# Varying a nanobody against Nitrosomonas glutaredoxin 2

The target is glutaredoxin 2 from Nitrosomonas, and the sequence used may represent one domain of the protein. Its binding site spans strands, helices and loops, with hydrophobic side chains lying among charged ones. The binder is a nanobody of 121 residues.

Target sequence: MSNKFIVYGRKDCHLCEDMVTALRDLQRKFQFEFEVVDIDIDIDEKLVQLYSERVPVLFAVKEAKEVCHYFLDIDVLSHYFS

Starting nanobody: QVQLQESGGGLVQPGGSLRLSCAASGFTIDFVLSSWVRQAPGEGREWVSTIFVKTGRTYYADSVEGRFTIARDNVKNTLYLLMDSLKSDDTAVYYCARTTVTGPGELETYWGQGTQVTVSS

In silico complex, binder last:
Amino acid sequence: MSNKFIVYGRKDCHLCEDMVTALRDLQRKFQFEFEVVDIDIDIDEKLVQLYSERVPVLFAVKEAKEVCHYFLDIDVLSHYFS
Amino acid sequence: QVQLQESGGGLVQPGGSLRLSCAASGFTIDFVLSSWVRQAPGEGREWVSTIFVKTGRTYYADSVEGRFTIARDNVKNTLYLLMDSLKSDDTAVYYCARTTVTGPGELETYWGQGTQVTVSS
């Protein structure tokens, strides 16, 4: 059963691009899926308020929880693979 | 107090279909996402599907993708799970889980009582 994640981000966001790149590299080692959601286009106002100063946010769909924000935290993320 | 109640479960033959519903009662809460989770006898809880309320984006466990459809009625604020091509492995208690924002970086999830689905061969 593959884990599913969302990266909440914005356009023209260097940290967001860095997190996405790191996640793609990590997919070589771990089986999981993720997609990028632009909080200015694809998300409701409550989630925008939740994440407005936190992007990029890595969100675990299955657990309905934030994994980390700003920088990828591989140690925390690895707890979601068991 | 928000209470969630599932309905629509029952006994069905393999290959059959069911529609589960999850109604919210109490005061109005704006949920940002909602999920179905199931638990077979003697097993842990297994995530089934999630829908993001505003955008309508949906996610499915590999075991149910293509057979189950999560949906929401915005007017009634009722969550549904349309289950087709049911198999004996789908036998479980199905729980509705609905999530709201409670503060900066904070989410809260409300759970229903469950509805039994039995697929008997």
């Amino acid at each position: 059963m593959s884990n599913k994640f969302i990266v909440y981000g914005r356009k023209d966001c260097h940290l967001c691009e860095d997190m996405v790149t790191a996640l793609r590299d990590l997919q070589r080692k771990f089986q999981f899926e993720f997609e990028v959601v632009d909080i200015d286009i694809d998300i409701d106002e409550k989630l925008v308020q939740l994440y407005s100063e936190r992007v990029p946010v890595l969100f675990a769909v299955k657990e309905a929880k934030e994994v980390c924000h700003y920088f990828l935290d591989i140690d925390v993320l690895s707890h979601y693979f068991s | 107090q928000v209470q969630l109640q599932e309905s629509g479960g029952g006994l069905v033959q393999p290959g059959g279909s069911l529609r589960l519903s999850c109604a919210a009662s109490g005061f109005t809460i704006d949920f940002v996402l909602s999920s179905w989770v199931r638990q077979a006898p003697g097993e842990g809880r297994e995530w089934v599907s999630t829908i993001f309320v505003k955008t309508g984006r949906t996610y499915y466990a590999d075991s149910v993708e293509g057979r189950f459809t999560i949906a929401r009625d915005n007017v009634k604020n009722t969550l549904y799970l349309l289950m087709d091509s049911l198999k004996s492995d789908d036998t479980a208690v199905y729980y509705c889980a609905r999530t709201t924002v409670t503060g900066p970086g904070e989410l809260e999830t409300y759970w229903g009582q469950g509805t039994q689905v039995t697929v008997s061969s």

Residues are numbered sequentially along each chain, without an antibody numbering scheme. The target's strands contribute Lys4, Ile6, Glu35 and Phe59 to the site, its helices Lys46, Leu47, Leu50 and Val61, and a loop Asp44. All structures and effects described here come from computation rather than experiment. Each step modifies the current lead, the best design so far, and is compared with it.

## Step 1: Y59L + V101G + L107F

In CDR2, Tyr59 lies against target Lys4, Ile6, Glu35 and Val61 and hydrogen-bonds to Glu35. In CDR3, Val101 and Leu107 touch target Leu50, and Leu107 also reaches target Phe59. Predicted affinity after these changes is greatly reduced, and the complex cannot be modelled reliably. Leucine lacks tyrosine's hydroxyl and glycine has no side chain to pack, but the loss cannot be assigned to one change.

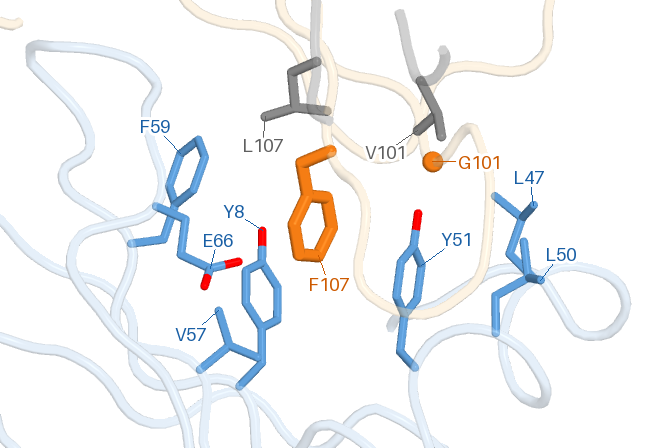
L107F and V101G, with old side chains in gray, new ones in orange and target residues, including Leu50 and Phe59, in blue. Only one of the repeated predictions is pictured each time, with dashes for its possible hydrogen bonds; a bond that most other predictions lack is treated as absent in the text.

## Step 2: L107V

Binder Leu107, resting against target Leu50 and Phe59, now changes alone. After L107V, the binder is predicted to hold on more loosely than the current lead does. Its placement is uncertain, but valine may be too short to reach both hydrophobic partners.

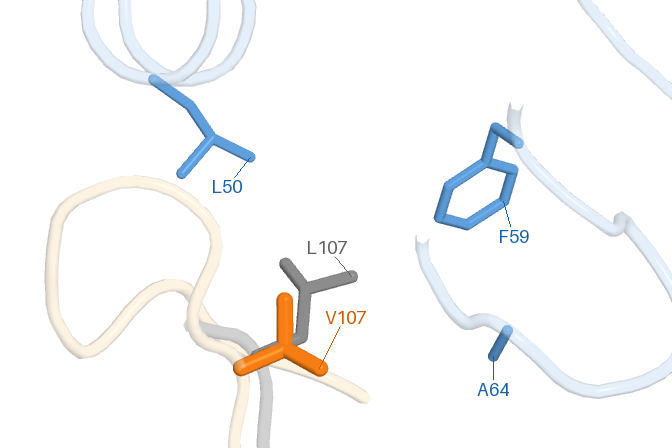
L107V beside target Leu50, Phe59 and Ala64.

## Step 3: D30E + F52L + V101L

Asp30 in CDR1 forms a salt bridge with target Lys46, Phe52 in CDR2 meets target Ile6, Leu47 and Phe59, and binder Val101 touches target Leu50. Together, the changes are a large setback for predicted binding. No dependable binding geometry emerges. Each change preserves charge or hydrophobicity, which suggests that shape matters at one or more of these positions.

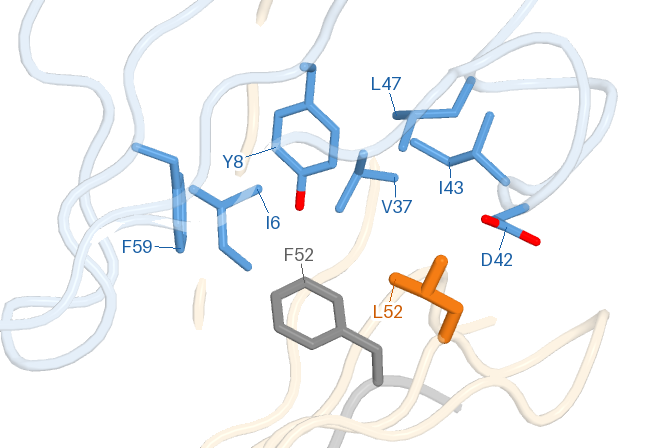
F52L among target residues including Ile6, Leu47 and Phe59.

## Step 4: F52Y

This change adds a hydroxyl to binder Phe52, whose ring contacts target Ile6, Leu47 and Phe59. With F52Y, computed binding comes out far weaker than for the current lead. The variant has no reliable placement, but burying a polar group among hydrophobic side chains is a plausible cost.

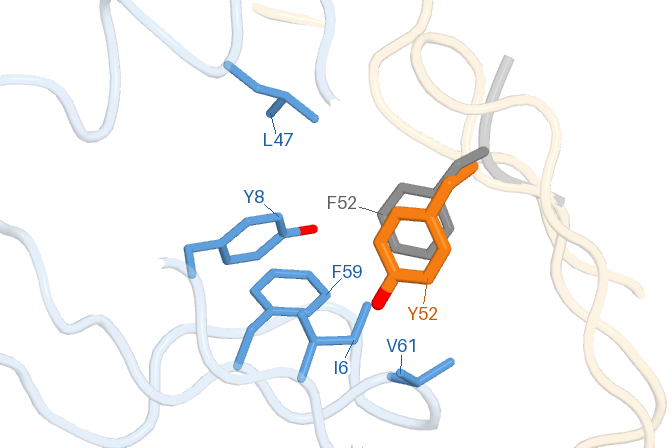
F52Y overlaid on the earlier design's pose, near target Ile6, Leu47 and Phe59.

## Step 5: G105L

Gly105 in CDR3 only grazes target Leu50 and Arg54. Predicted affinity after G105L is improved, and the variant replaces the starting design as the current lead. The new leucine packs against target Arg54, while binder Val101 loses its contact with target Leu50. Arginine has a hydrocarbon stem beneath its charged tip, and covering that stem may supply the gain.

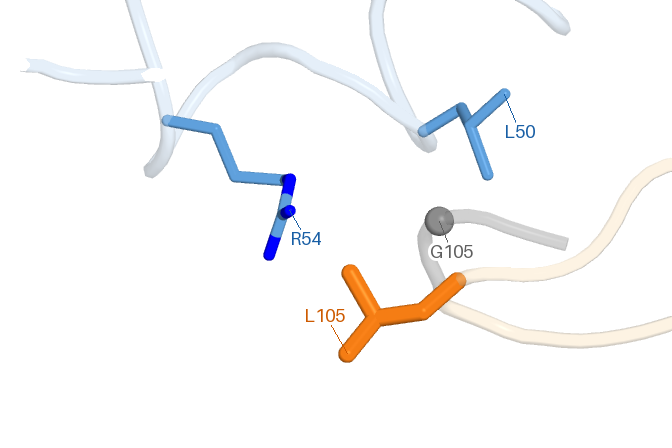
G105L beside target Leu50 and Arg54.

## Step 6: T28N

Thr28 in CDR1 makes no consistent contact with the target. After T28N, the binder is expected to hold on about as tightly as the current lead does. Asparagine also finds no steady partner, which probably explains the tolerance. The current lead keeps threonine.

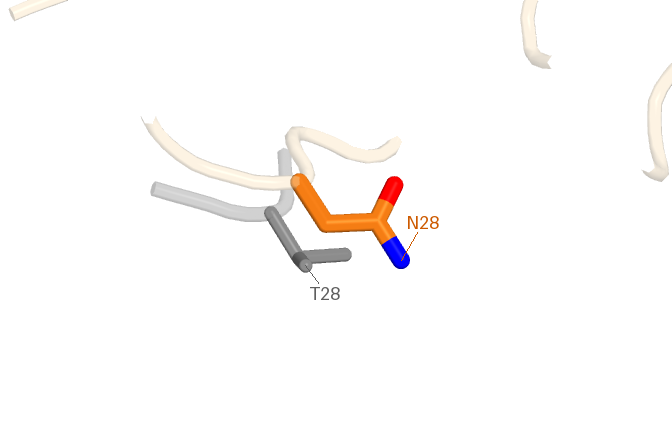
T28N, with no target residue close enough to be drawn.

## Step 7: V32L + G103S + P104G

Val32 in CDR1 sits against target Lys46 and Leu47, while Gly103 and Pro104 in CDR3 brush target Leu50. Introduced together, the changes are an improvement for predicted binding, and all three are carried forward.

Binder Leu32 keeps the same partners, and neither new CDR3 residue makes a steady contact. Binder Val101 regains target Leu50, but Asp30 loses its salt bridge, Phe52 leaves target Leu47, and Leu105 leaves target Arg54. These contacts do not readily explain the gain. Replacing a rigid proline may let CDR3 settle differently, although this step cannot separate the changes.

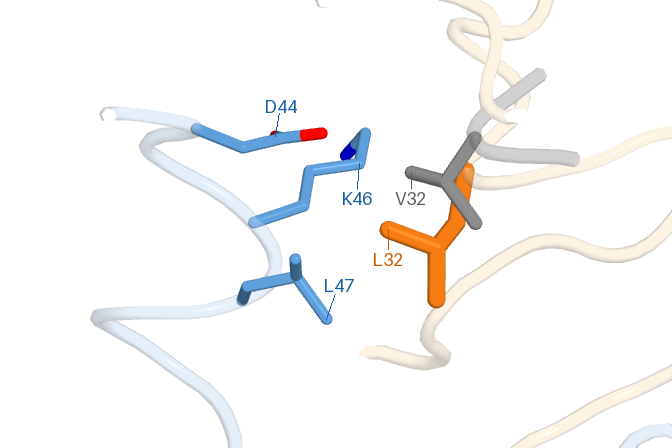
V32L beside target Asp44, Lys46 and Leu47.

## Step 8: Y59M

Binder Tyr59 spans target Lys4, Ile6, Glu35 and Val61, with a hydrogen bond to Glu35. With Y59M, modelled binding comes out weaker than for the current lead. Methionine keeps only the packing against Ile6 and Glu35, and binder Asp62 loses its salt bridge to target Lys4. New contacts, including a backbone hydrogen bond between binder Arg45 and target Lys62, apparently cannot replace what the broad ring and its hydroxyl provide.

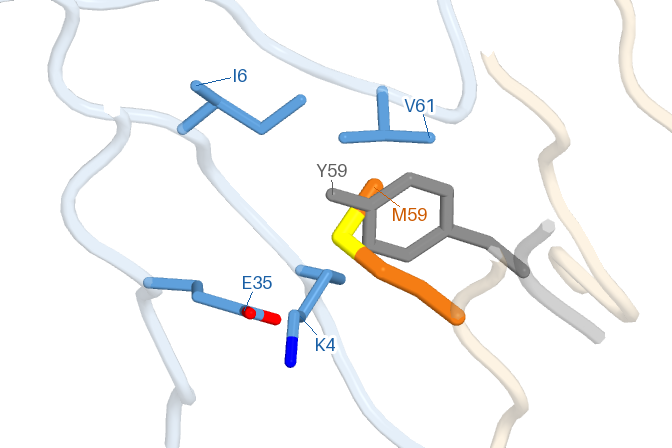
Y59M beside target Lys4, Ile6, Glu35 and Val61.

## Step 9: L33V + F52Y + L107N

In the current lead, Leu33 of CDR1 touches target Phe59 and Ala64, Phe52 touches target Ile6, and Leu107 touches target Leu50 and Phe59. Predicted affinity after the changes is greatly reduced, with no trustworthy model of the complex. The combination shortens one hydrophobic side chain and makes two others more polar. F52Y probably contributes, given its effect alone in step 4.

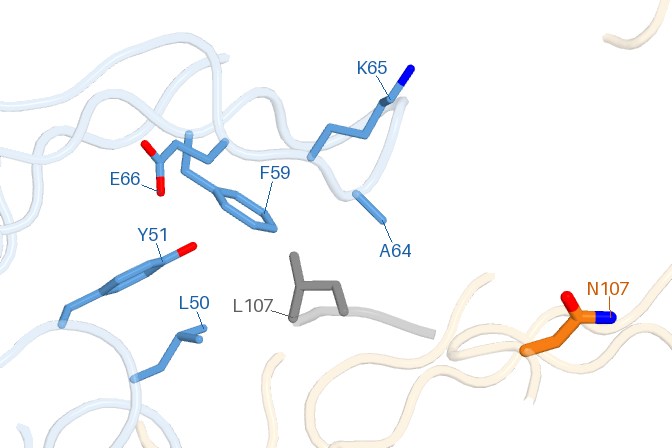
L107N overlaid on the earlier design's pose, near target Leu50, Phe59 and Ala64.

## Step 10: L32V + T50R + F52L

Binder Leu32 contacts target Lys46 and Leu47, framework Thr50 contacts target Val61, and binder Phe52 contacts target Ile6. After these changes, the binder is predicted to hold on far more loosely than the current lead does.

The valine adds target Asp44, and the arginine hydrogen-bonds to the backbone of target Val61 and Lys62. However, the new leucine scarcely reaches target Ile6 and Tyr8, and binder Leu33 and Leu107 both lose target Phe59. Lost hydrophobic packing may outweigh the added hydrogen bonds, though each change's share is unknown.

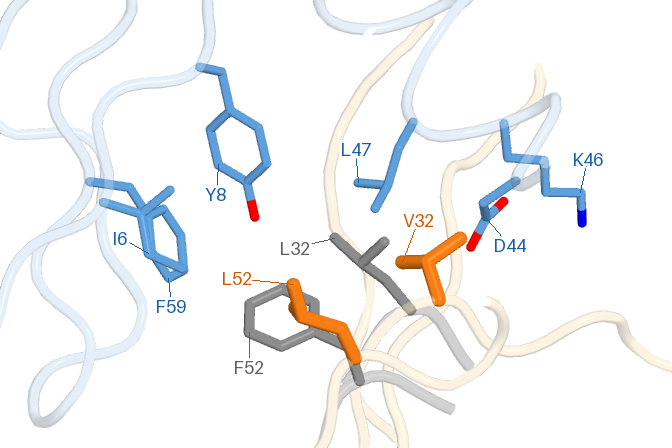
L32V and F52L with target residues including Ile6, Asp44, Leu47 and Phe59.

## Step 11: T50L

Binder Thr50 is a small polar residue resting on target Val61. Introduced alone, T50L is a large setback for predicted binding. Leucine still touches Val61, but the nanobody shifts. Binder Arg57 loses its salt bridge to target Glu35, and binder Tyr59 loses both its hydrogen bond to Glu35 and its contact with target Ile6. Despite some new contacts, the larger side chain seems to push CDR2 out of position.

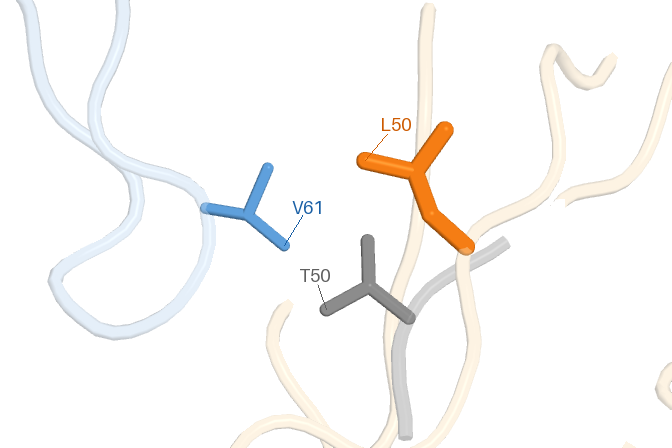
T50L beside target Val61.

## Step 12: K54H

Lys54 in CDR2 lies against target Asp44. With K54H, computed binding comes out far weaker than for the current lead. Histidine retains that contact, so packing alone does not explain the loss. Lysine's positive charge may suit this acidic target loop better than a shorter, mostly neutral ring.

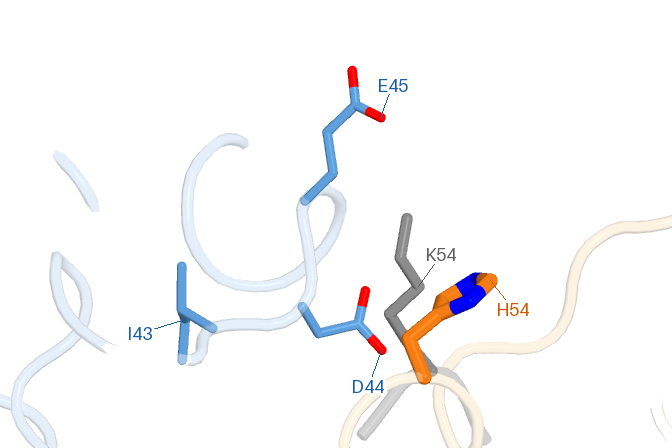
K54H beside target Ile43, Asp44 and Glu45.

## Step 13: K54Y

The same binder lysine, next to target Asp44, now becomes tyrosine. Predicted affinity after K54Y is greatly reduced, and the binding geometry is uncertain. Both replacements exchange a flexible, positive side chain for a ring, so lost charge, poor fit or both could be responsible.

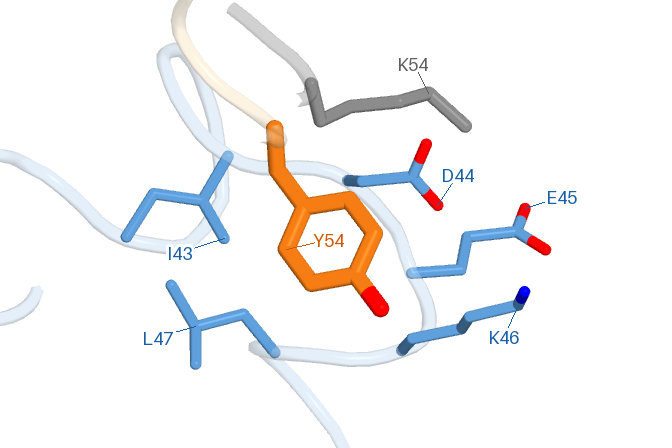
K54Y beside the target segment from Ile43 to Leu47.

## Step 14: L33R

Binder Leu33 nestles against target Phe59 and Ala64. After L33R, the binder is expected to hold on far more loosely than the current lead does. No convincing complex emerges, probably because a long, charged side chain is hard to accommodate on this nonpolar surface.

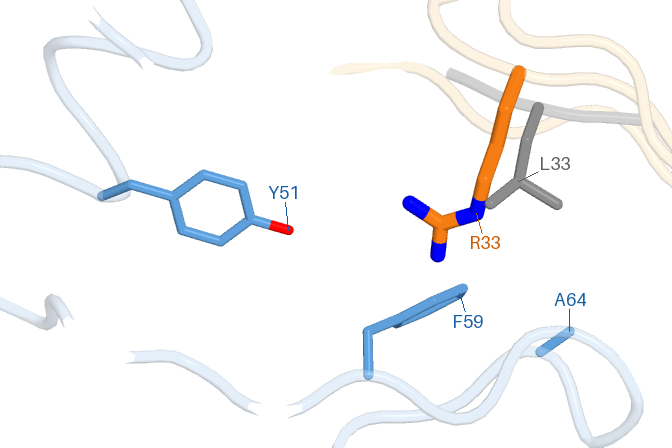
L33R beside target Tyr51, Phe59 and Ala64.

## Step 15: T50V

Binder Thr50, in contact with target Val61, exchanges its hydroxyl for a methyl group. In this binder, T50V is a large setback for predicted binding, and no reliable structure is available to explain it. Valine is close to threonine in size, so bulk alone cannot account for the losses at this position. The hydroxyl may help to support the nanobody's own local structure.

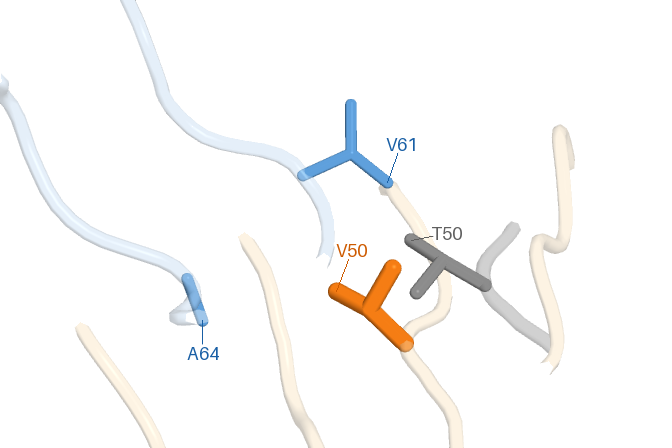
T50V beside target Val61 and Ala64.

## Step 16: L32V

Binder Leu32, which touches target Lys46 and Leu47, returns to the starting valine. With L32V, modelled binding comes out stronger than for the current lead, and the change is kept. Valine holds both partners and adds target Asp44. Binder Asp30 recovers its salt bridge to target Lys46, Phe52 regains target Leu47, and Leu105 reaches target Leu50.

The smaller side chain probably permits a closer fit. The result also implies that the gain in step 7 comes from one or both CDR3 changes, and the loss in step 10 from T50R, F52L or both.

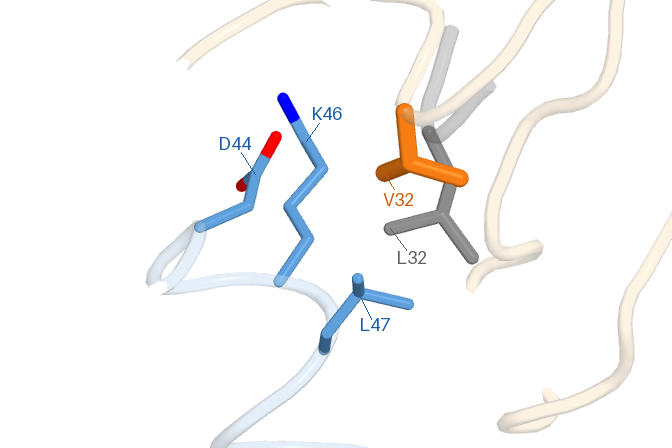
L32V beside target Asp44, Lys46 and Leu47.

## Step 17: R57G

Arg57 in CDR2 forms a salt bridge with target Glu35. Predicted affinity after R57G is reduced, so arginine stays. Glycine makes no lasting contact with the target, and the missing charge pair is the simplest explanation.

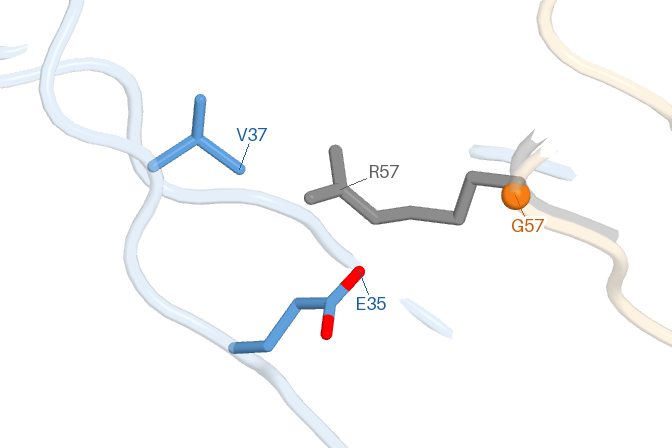
R57G beside target Glu35 and Val37.

## The resulting design: G103S + P104G + G105L

The best design is the one from step 16. It differs from the start only in CDR3, has a confidently modelled interface, and is predicted to bind far more strongly.

Final nanobody: QVQLQESGGGLVQPGGSLRLSCAASGFTIDFVLSSWVRQAPGEGREWVSTIFVKTGRTYYADSVEGRFTIARDNVKNTLYLLMDSLKSDDTAVYYCARTTVTSGLELETYWGQGTQVTVSS

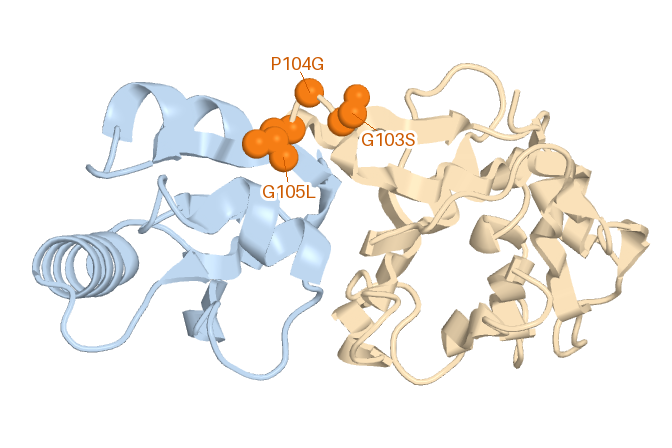
The final complex, with the target in pale blue, the binder in pale orange and side chains that differ from the start as orange spheres.

## What this target wants from a binder

The predictions favor closely fitted hydrophobic side chains: compact Val32 against target Lys46 and Leu47, Leu33 against target Phe59, Phe52 against target Ile6 and Leu47, and Leu107 against target Leu50. In CDR3 they also favor Leu105, which joins Val101 on target Leu50, and the Ser103 and Gly104 pair, which may act through loop shape.

Polar residues complete the interface. Binder Arg57 and Tyr59 engage target Glu35, Lys54 lies beside target Asp44, and Asp30 pairs with target Lys46, although Asp30 is never varied alone. Facing target Val61, the predictions prefer small, polar Thr50 in the framework.

The binder changes to avoid are those that add a hydroxyl at position 52 or a long, charged side chain at 33, enlarge 32, shorten 107, make 50 purely hydrophobic, remove the positive charge at 54 or 57, or give up the tyrosine at 59.